# Fitting a helical minibinder to a TetR/AcrR family regulator

This site poses a problem of mixed chemistry. Exposed leucine, valine and phenylalanine side chains lie among charged residues and accessible backbone groups, so a binder has to cover greasy patches without leaving their polar neighbors buried and unpaired. The target is a TetR/AcrR family transcriptional regulator from Myxococcia.

Target sequence: MPAPGRSHGRSDKRQRIIEAAVEVFAEKGFFGARVSEIAEAAGVADGTIYLYFKSKDDILISVFEEKMTWIVRRLQEILSPIEGAEAKLRRYVVEHLQLVLEQPKLIQVLTVELRQSARFVKQHSPKGFAKYLAVIGHILDEGQRTGVFLTSLDTGLFRRVIFGAIDEISLEWVLGGPPADPHAAAHQVADFILRGLCVRGHPADVPQIDNRET

The starting minibinder had 73 residues and met the site with two helices.

Starting sequence: SSSDSDEDKELNEKILEKIALARQKVHKAYKKAKKAGIDPKIQKLLKEGAIFLVHLQRAYLAYVLKQEDDNDN

Predicted starting complex, target first:
């Protein structure tokens, strides 16, 4: 039985298509998904999709941009009241991995299905991805400014290192399921990252004797 | 397309599609094996195979894109 086609505002139909696309891409993969399946899942006619999107690629990239904007806003709201870069970084790791548990289909689309589009990959830093990396980058910058994190670390490099670690864990959890205690795992990951970033207890942060003659 | 560059791009896209479809099939096989309670060693092999195919897709696309950049220069 077809879903009833309700007359909604333009932004409402577009949002239904985005939500349906996440479901269909997660179920069928990017190449296997058909626009007609997305239309059916959204409760719209096939032609209605083309009022909003030019192609399947356009739908996929739009899913990424809109969902990344939502993720970035959520992270900013969660992190803004937290004092200190160490606590912010821990909360960032925990919240990202919590999102993998709560919305595994969305995370599968963002980490697996998007990277099957050459158009997406040619854009080394799409706007949504750049905004996400900036969340990590701001935490790293704060930690260096306040003396919590090592100033010897290149924050441009290490925001990508941190993302890469979290993205690989997310991939394993969405394809194979989370570990038995995923919250403990998230804290272990955060512990590991923080031990590499924090000044305190790190041998390289012992004041060096600067007695080189000029 | 009669140009070598166009034929190479078409072949690369088909290879990328085939890798992606293989990943989906292996992942679906994993989910079926898990639901059916099949030997955990088999479940693990299917899971690791699906993850490997994700990385193969990423590596092959990276290779294709590097080739295009080299040819443009």
């Amino acid at each position: 039985m077809p879903a009833p086609g309700r007359s909604h505002g333009r932004s409402d139909k577009r949002q239904r298509i985005i939500e349906a696309a996440v479901e269909v891409f997660a179920e069928k993969g990017f190449f296997g998904a058909r626009v007609s399946e997305i239309a059916e899942a959204a409760g719209v006619a096939d032609g209605t999709i083309y009022l909003y999107f030019k192609s399947k690629d356009d739908i996929l990239i739009s899913v990424f941009e809109e969902k990344m904007t939502w993720i970035v806003r959520r992270l900013q709201e969660i992190l803004s009241p937290i004092e200190g870069a160490e606590a912010k970084l821990r909360r960032y790791v925990v919240e990202h991995l919590q999102l993998v548990l709560e919305q595994p289909k969305l995370i599968q689309v963002l980490t697996v299905e998007l990277r099957q589009s050459a158009r997406f990959v040619k854009q080394h830093s799409p706007k949504g991805f750049a905004k996400y990396l900036a969340v990590i980058g701001h935490i790293l910058d704060e930690g260096q400014r306040t003396g919590v994190f090592l100033t010897s670390l290149d924050t441009g490099l290490f925001r990508r290192v941190i993302f890469g670690a979290i993205d690989e864990i997310s991939l394993e959890w969405v394809l194979g399921g989370p570990p038995a205690d995923p919250h403990a795992a998230a804290h272990q990951v955060a512990d590991f990252i923080l031990r590499g970033l924090c000044v305190r207890g790190h041998p390289a942060d012992v004041p060096q004797i600067d007695n080189r003659e000029t | 397309s009669s140009s070598d560059s166009d034929e190479d791009k078409e072949l690369n896209e088909k290879i990328l599609e085939k890798i992606a479809l293989a990943r989906q099939k292996v992942h679906k096989a994993y989910k079926k094996a898990k639901k059916a309670g099949i030997d955990p060693k088999i479940q693990k092999l299917l899971k690791e195979g699906a993850i490997f195919l994700v990385h193969l897709q990423r590596a092959y696309l990276a290779y294709v894109l590097k080739q295009e950049d080299d040819n443009d220069n």

Each candidate was made from the working design, the best so far, and compared with it. All structures and changes in binding described here were computed, not measured.

## Candidate 1: I51→L and R58→F

On binder helix 2, I51 lay against target E172 and L175, while R58 hydrogen-bonded to target T111 and paired with D167, despite the like charge of nearby R115.

Predicted affinity decreased, and the edits were dropped. No reliable binding pose emerged. Phenylalanine cannot replace arginine's polar bonds, a plausible cost, though the leucine may also have mattered.

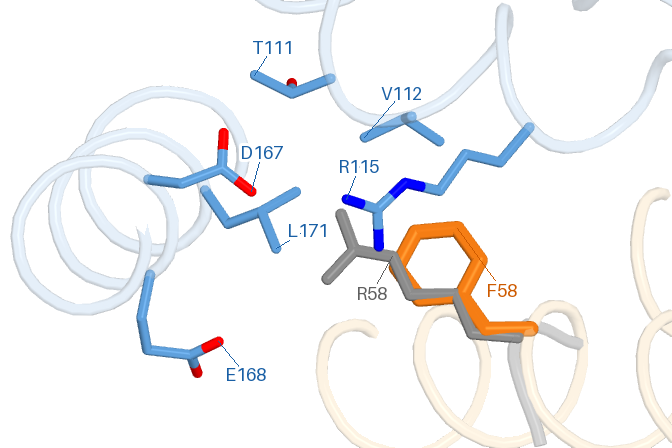
R58→F near target T111, R115 and D167, with the old side chain gray, the new one orange and target residues blue. Dashes in these pictures mark polar contacts in a single prediction; the description keeps to bonds found in a majority of the models.

## Candidate 2: K47→A and Q57→Y

Also on helix 2, K47 touched target G176, and Q57 touched target Q116.

The pair was predicted to improve binding and entered the working design. Y57 contacted target R115 and Q116 and hydrogen-bonded to the R115 backbone, while A47 only grazed the surface. Elsewhere, binder K31 gained a salt bridge to target E27. Tyrosine's broad ring and polar tip may suit this patch, but neither edit was tested alone.

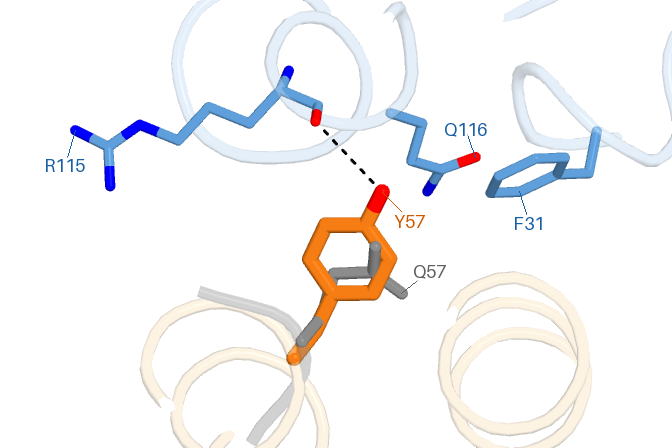
Q57→Y beside target F31, R115 and Q116.

## Candidate 3: H55→Y and Y57→H

H55, on helix 2, hydrogen-bonded to target E168 and touched L171. Binder Y57 lay along target R115 and Q116.

Predicted affinity was essentially unchanged, so the working design stood. Y55 reproduced histidine's contacts, whereas H57 kept only target Q116. Both edits may have been neutral, or a gain may have offset a loss.

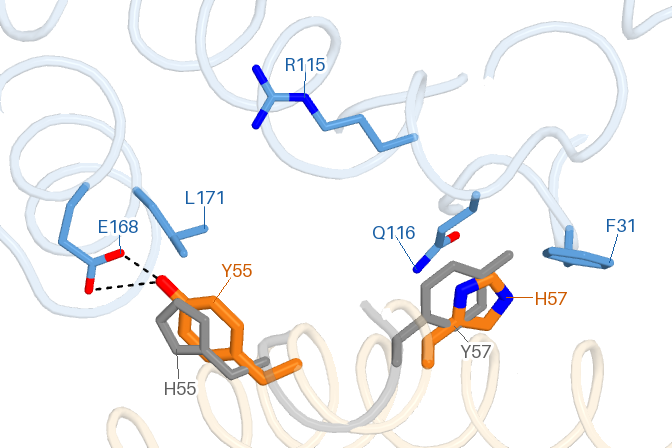
Y57→H and H55→Y with target R115, Q116, E168 and L171.

## Candidate 4: Y57→F and L65→A

Y57 hydrogen-bonded to the backbone of target R115, and L65, farther along helix 2, rested on target V121.

These edits were predicted to impair binding and were discarded. F57 retained the packing without the hydrogen bond, A65 made no lasting contact, and binder E68 lost its salt bridge to target K122. Removing either the hydroxyl or the leucine's bulk could explain the decline.

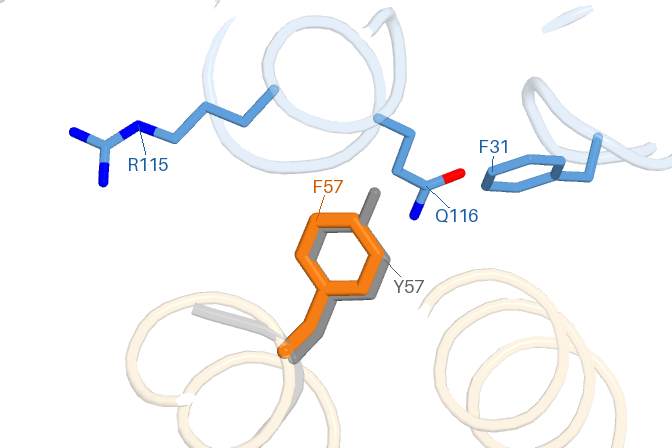
Y57→F beside target F31, R115 and Q116.

## Candidate 5: Y30→R and L65→Q

Y30, on helix 1, covered target L175 and G176 and hydrogen-bonded to the G176 backbone. Binder L65 contacted target V121.

Predicted affinity decreased sharply, and neither edit was kept. The binder could not be placed with confidence. Trading two packing residues for flexible, polar ones probably weakened both ends of the interface.

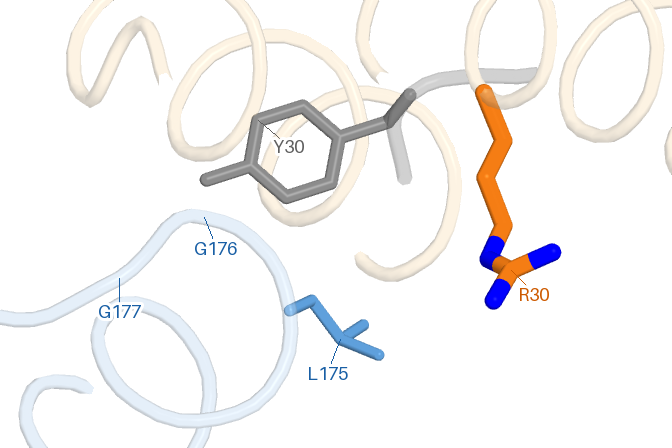
Y30→R, overlaid on the working design's pose, near target L175, G176 and G177.

## Candidate 6: A20→F and Y30→I

On helix 1, A20 sat against target F31 and Q116, while Y30 engaged target L175 and G176.

A large decrease in predicted affinity ruled this candidate out. F20 additionally reached target G29, but I30 merely brushed target L175, and the backbone hydrogen bonds made by binder positions 27 and 30 disappeared. The added bulk may have displaced the helix just as it lost an anchor.

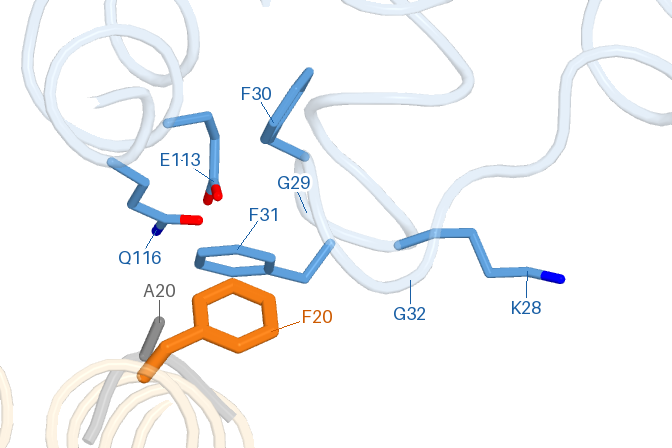
A20→F among target G29, F31 and Q116.

## Candidate 7: Q24→H and H55→Y

Q24, on helix 1, touched target K28 and hydrogen-bonded to its backbone. Binder H55 contacted target E168 and L171.

Predicted affinity increased, and both edits were carried forward. H24 bonded to the backbone of target E27 while still touching K28, and Y55 preserved histidine's contacts. Binder R23 and L61 regained packing on target V112 and A118, respectively, and binder Y57 switched its hydrogen bond to the target Q116 backbone. The helices may have settled more snugly, though the credit cannot be divided.

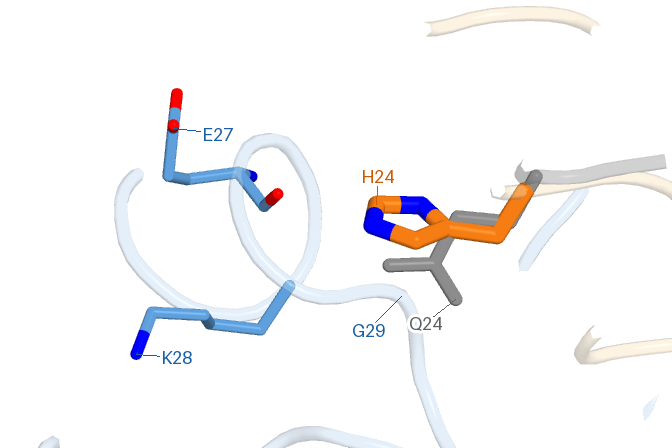
Q24→H beside target E27, K28 and G29.

## Candidate 8: V54→I and L65→I

V54, in the middle of helix 2, nestled against target V112 and L171. Binder L65 touched target V121.

The combination was predicted to impair binding and was set aside. I54 exchanged target L171 for L175, I65 added target K122, and binder I51 lost target E172. Even one extra carbon at position 54 may have disturbed the fit.

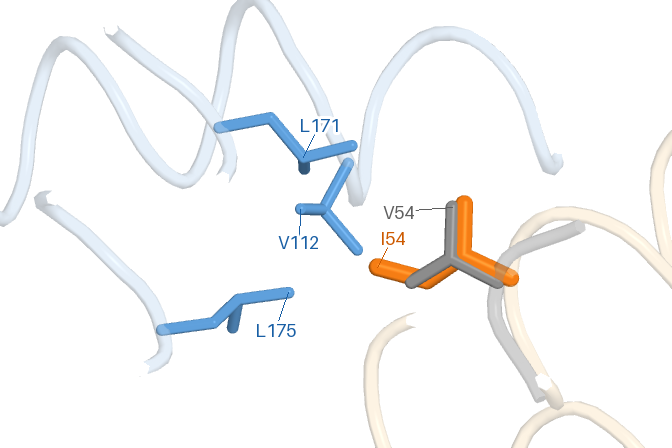
V54→I among target V112, L171 and L175.

## Candidate 9: V54→K and L61→T

Both helix 2 residues met nonpolar partners: target V112 and L171 for V54, and target A118 and V121 for L61.

Predicted affinity decreased steeply, leaving the working design in place. There was no dependable pose to inspect. Burying lysine's charge against hydrocarbon is a likely penalty, and threonine offers less reach than leucine.

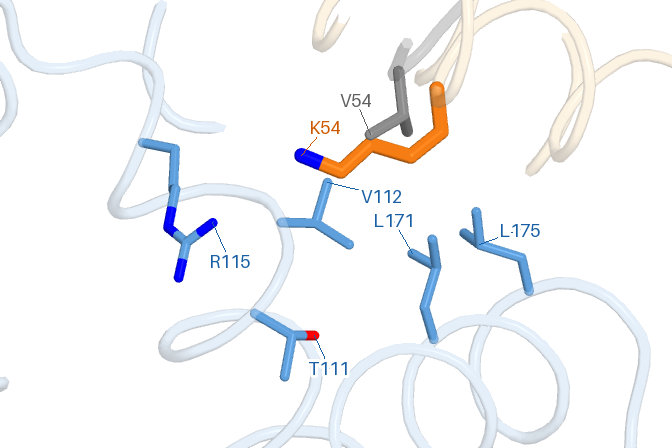
V54→K near target V112, R115 and L171.

## Candidate 10: A20→L and H24→Y

A20 touched target F31, while H24 engaged target K28 and the E27 backbone.

These edits were predicted to impair binding severely and were dropped. L20 added target Q116, and Y24 abandoned histidine's partners for a hydrogen bond to target E113. Binder R23 and V54 both lost target V112, suggesting that the larger residues shifted the central packing.

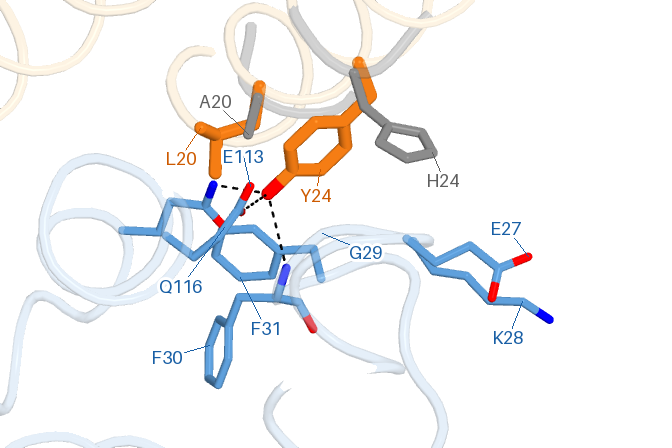
H24→Y and A20→L with target E27, K28, F31, E113 and Q116.

## Candidate 11: A50→E and Y55→R

A50, on helix 2, scarcely reached target L175. Binder Y55 hydrogen-bonded to target E168 and leaned on L171.

The outcome was a large decrease in predicted affinity, and the pair was rejected. E50 contacted target L175, and R55 formed salt bridges with target E168 and E172, but binder positions 54 and 55 both lost target L171. The new ion pairs apparently could not repay the lost packing or the placement of a carboxylate against leucine.

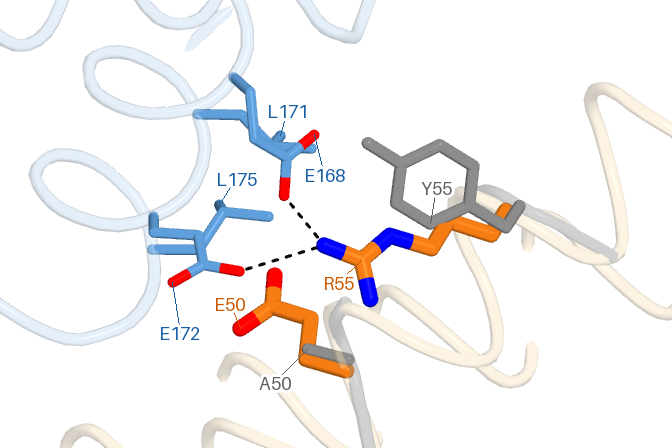
Y55→R and A50→E with target E168, L171, E172 and L175.

## Candidate 12: A62→Y and Q67→N

Neither A62 nor Q67, both on helix 2, made persistent contact with the target.

Predicted affinity decreased, so the working design stayed. The replacements made no steady contact either, and the contacts do not explain this result.

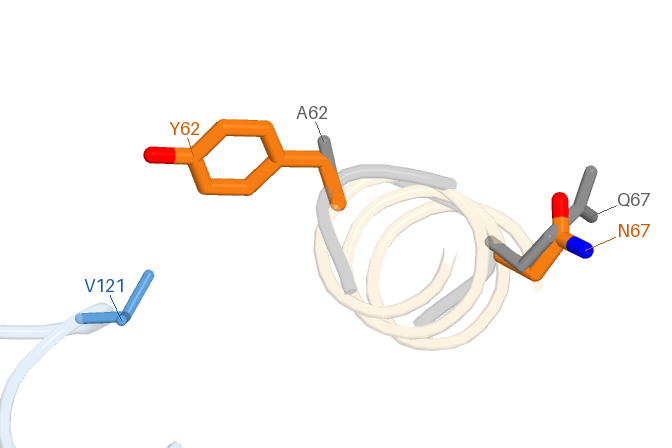
A62→Y and Q67→N shown with target V121.

## Candidate 13: K34→S and Y57→T

K34, on helix 1, skimmed target G177. Binder Y57 contacted target F31 and Q116 and bonded to the Q116 backbone.

This pair was predicted to impair binding and was not retained. S34 had no stable partner, and T57 kept only its packing on target Q116. Threonine was probably too short to do tyrosine's job.

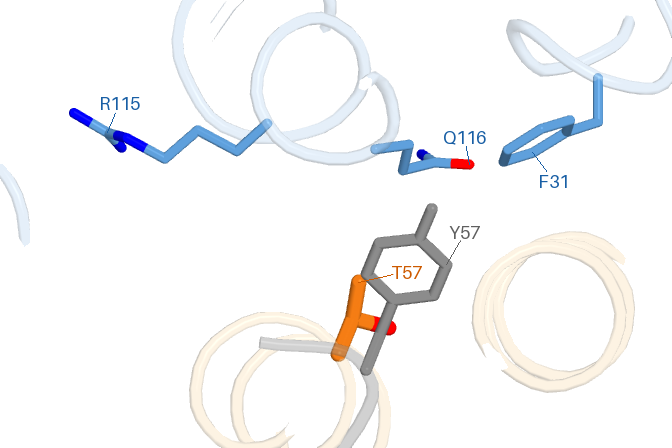
Y57→T beside target F31, R115 and Q116.

## Candidate 14: K34→F and L61→K

K34 lay at the rim near target G177, while L61 covered target A118 and V121.

Predicted affinity decreased greatly, and both edits were discarded. F34 found no lasting contact, K61 lost target A118, and binder Y57 lost its backbone hydrogen bond. A charge on this nonpolar patch was a likely liability, although the phenylalanine may have contributed.

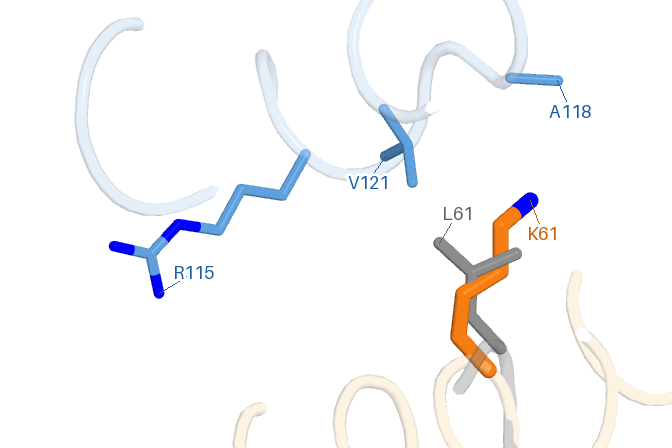
L61→K near target R115, A118 and V121.

## Candidate 15: A50→L and Y55→F

A50 just grazed target L175, and Y55 hydrogen-bonded to target E168 while covering L171.

The edits were predicted to impair binding heavily, so neither was adopted. F55 touched both partners but could no longer hydrogen-bond. L50 packed against target L175, and binder H27 lost its packing there. An unsatisfied carboxylate and crowding around target L175 are both plausible causes.

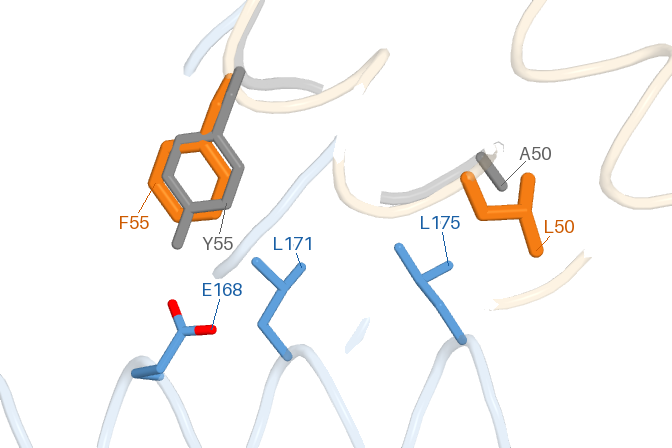
Y55→F and A50→L with target E168, L171 and L175.

## Candidate 16: R23→H and V54→S

R23, on helix 1, touched target V112 and formed a salt bridge with E113. Binder V54 contacted target V112 and L171.

A decrease in predicted affinity left the working design unchanged. H23 touched target V112 and L175 without the salt bridge, and S54 made only glancing contacts. Serine probably underfilled the hydrophobic patch.

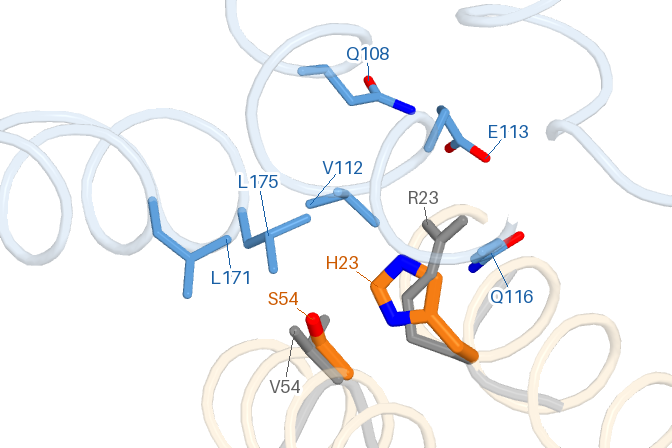
R23→H and V54→S with target V112, E113, L171 and L175.

## Candidate 17: A20→G and R23→Q

A20 rested on target F31, and R23 engaged target V112 and E113.

Predicted affinity increased, making this the working design. G20 and Q23 touched the target only lightly, and the salt bridge was gone. However, binder L21 now reached target F31, and binder H24 reached target G29. Smaller residues may have let helix 1 sit closer, despite glycine's usual cost to helix stability.

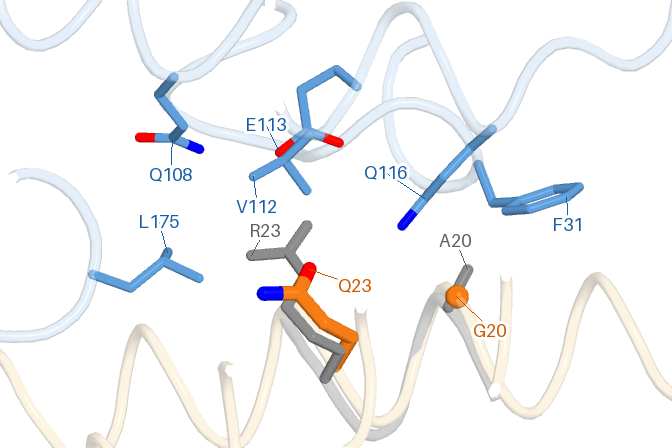
R23→Q and A20→G with target F31, V112, E113 and Q116.

## The final design

Candidate 17 was the best overall, carrying A20→G, R23→Q, Q24→H, K47→A, H55→Y and Q57→Y. Its predicted affinity was far higher than that of the starting design, and its interface was modelled with confidence.

Final sequence: SSSDSDEDKELNEKILEKIGLAQHKVHKAYKKAKKAGIDPKIQKLLAEGAIFLVYLYRAYLAYVLKQEDDNDN

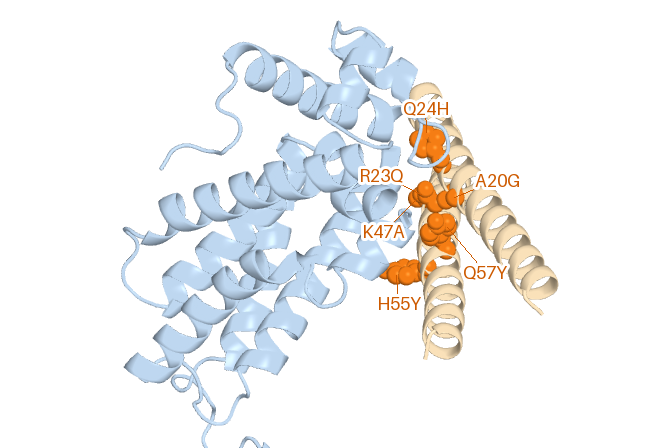
The final complex, with the target pale blue, the binder pale orange and side chains that differ from the start as orange spheres.

## What this target wants from a binder

Because edits came in pairs, preferences at single positions are inferences. On binder helix 2, the predictions favored an aliphatic stripe of I51, V54, L61 and L65, facing target L175, L171, V112, A118 and V121. Beside it they favored side chains that combine bulk with hydrogen bonding: Y55 for target E168, Y57 for the target Q116 backbone, and R58 for the target T111 backbone.

On helix 1, they favored a very small residue at position 20 beside target F31, with binder H24, H27 and Y30 bonding to the backbones of target E27, L175 and G176, respectively. The salt bridge at binder position 23 was dispensable.

The predictions disfavored candidates with bulk at binder positions 20 or 50, charge at 54 or 61, any tested replacement of V54, or phenylalanine in place of tyrosine at 55 or 57. Added contacts, even salt bridges, did not raise predicted affinity when the central packing suffered.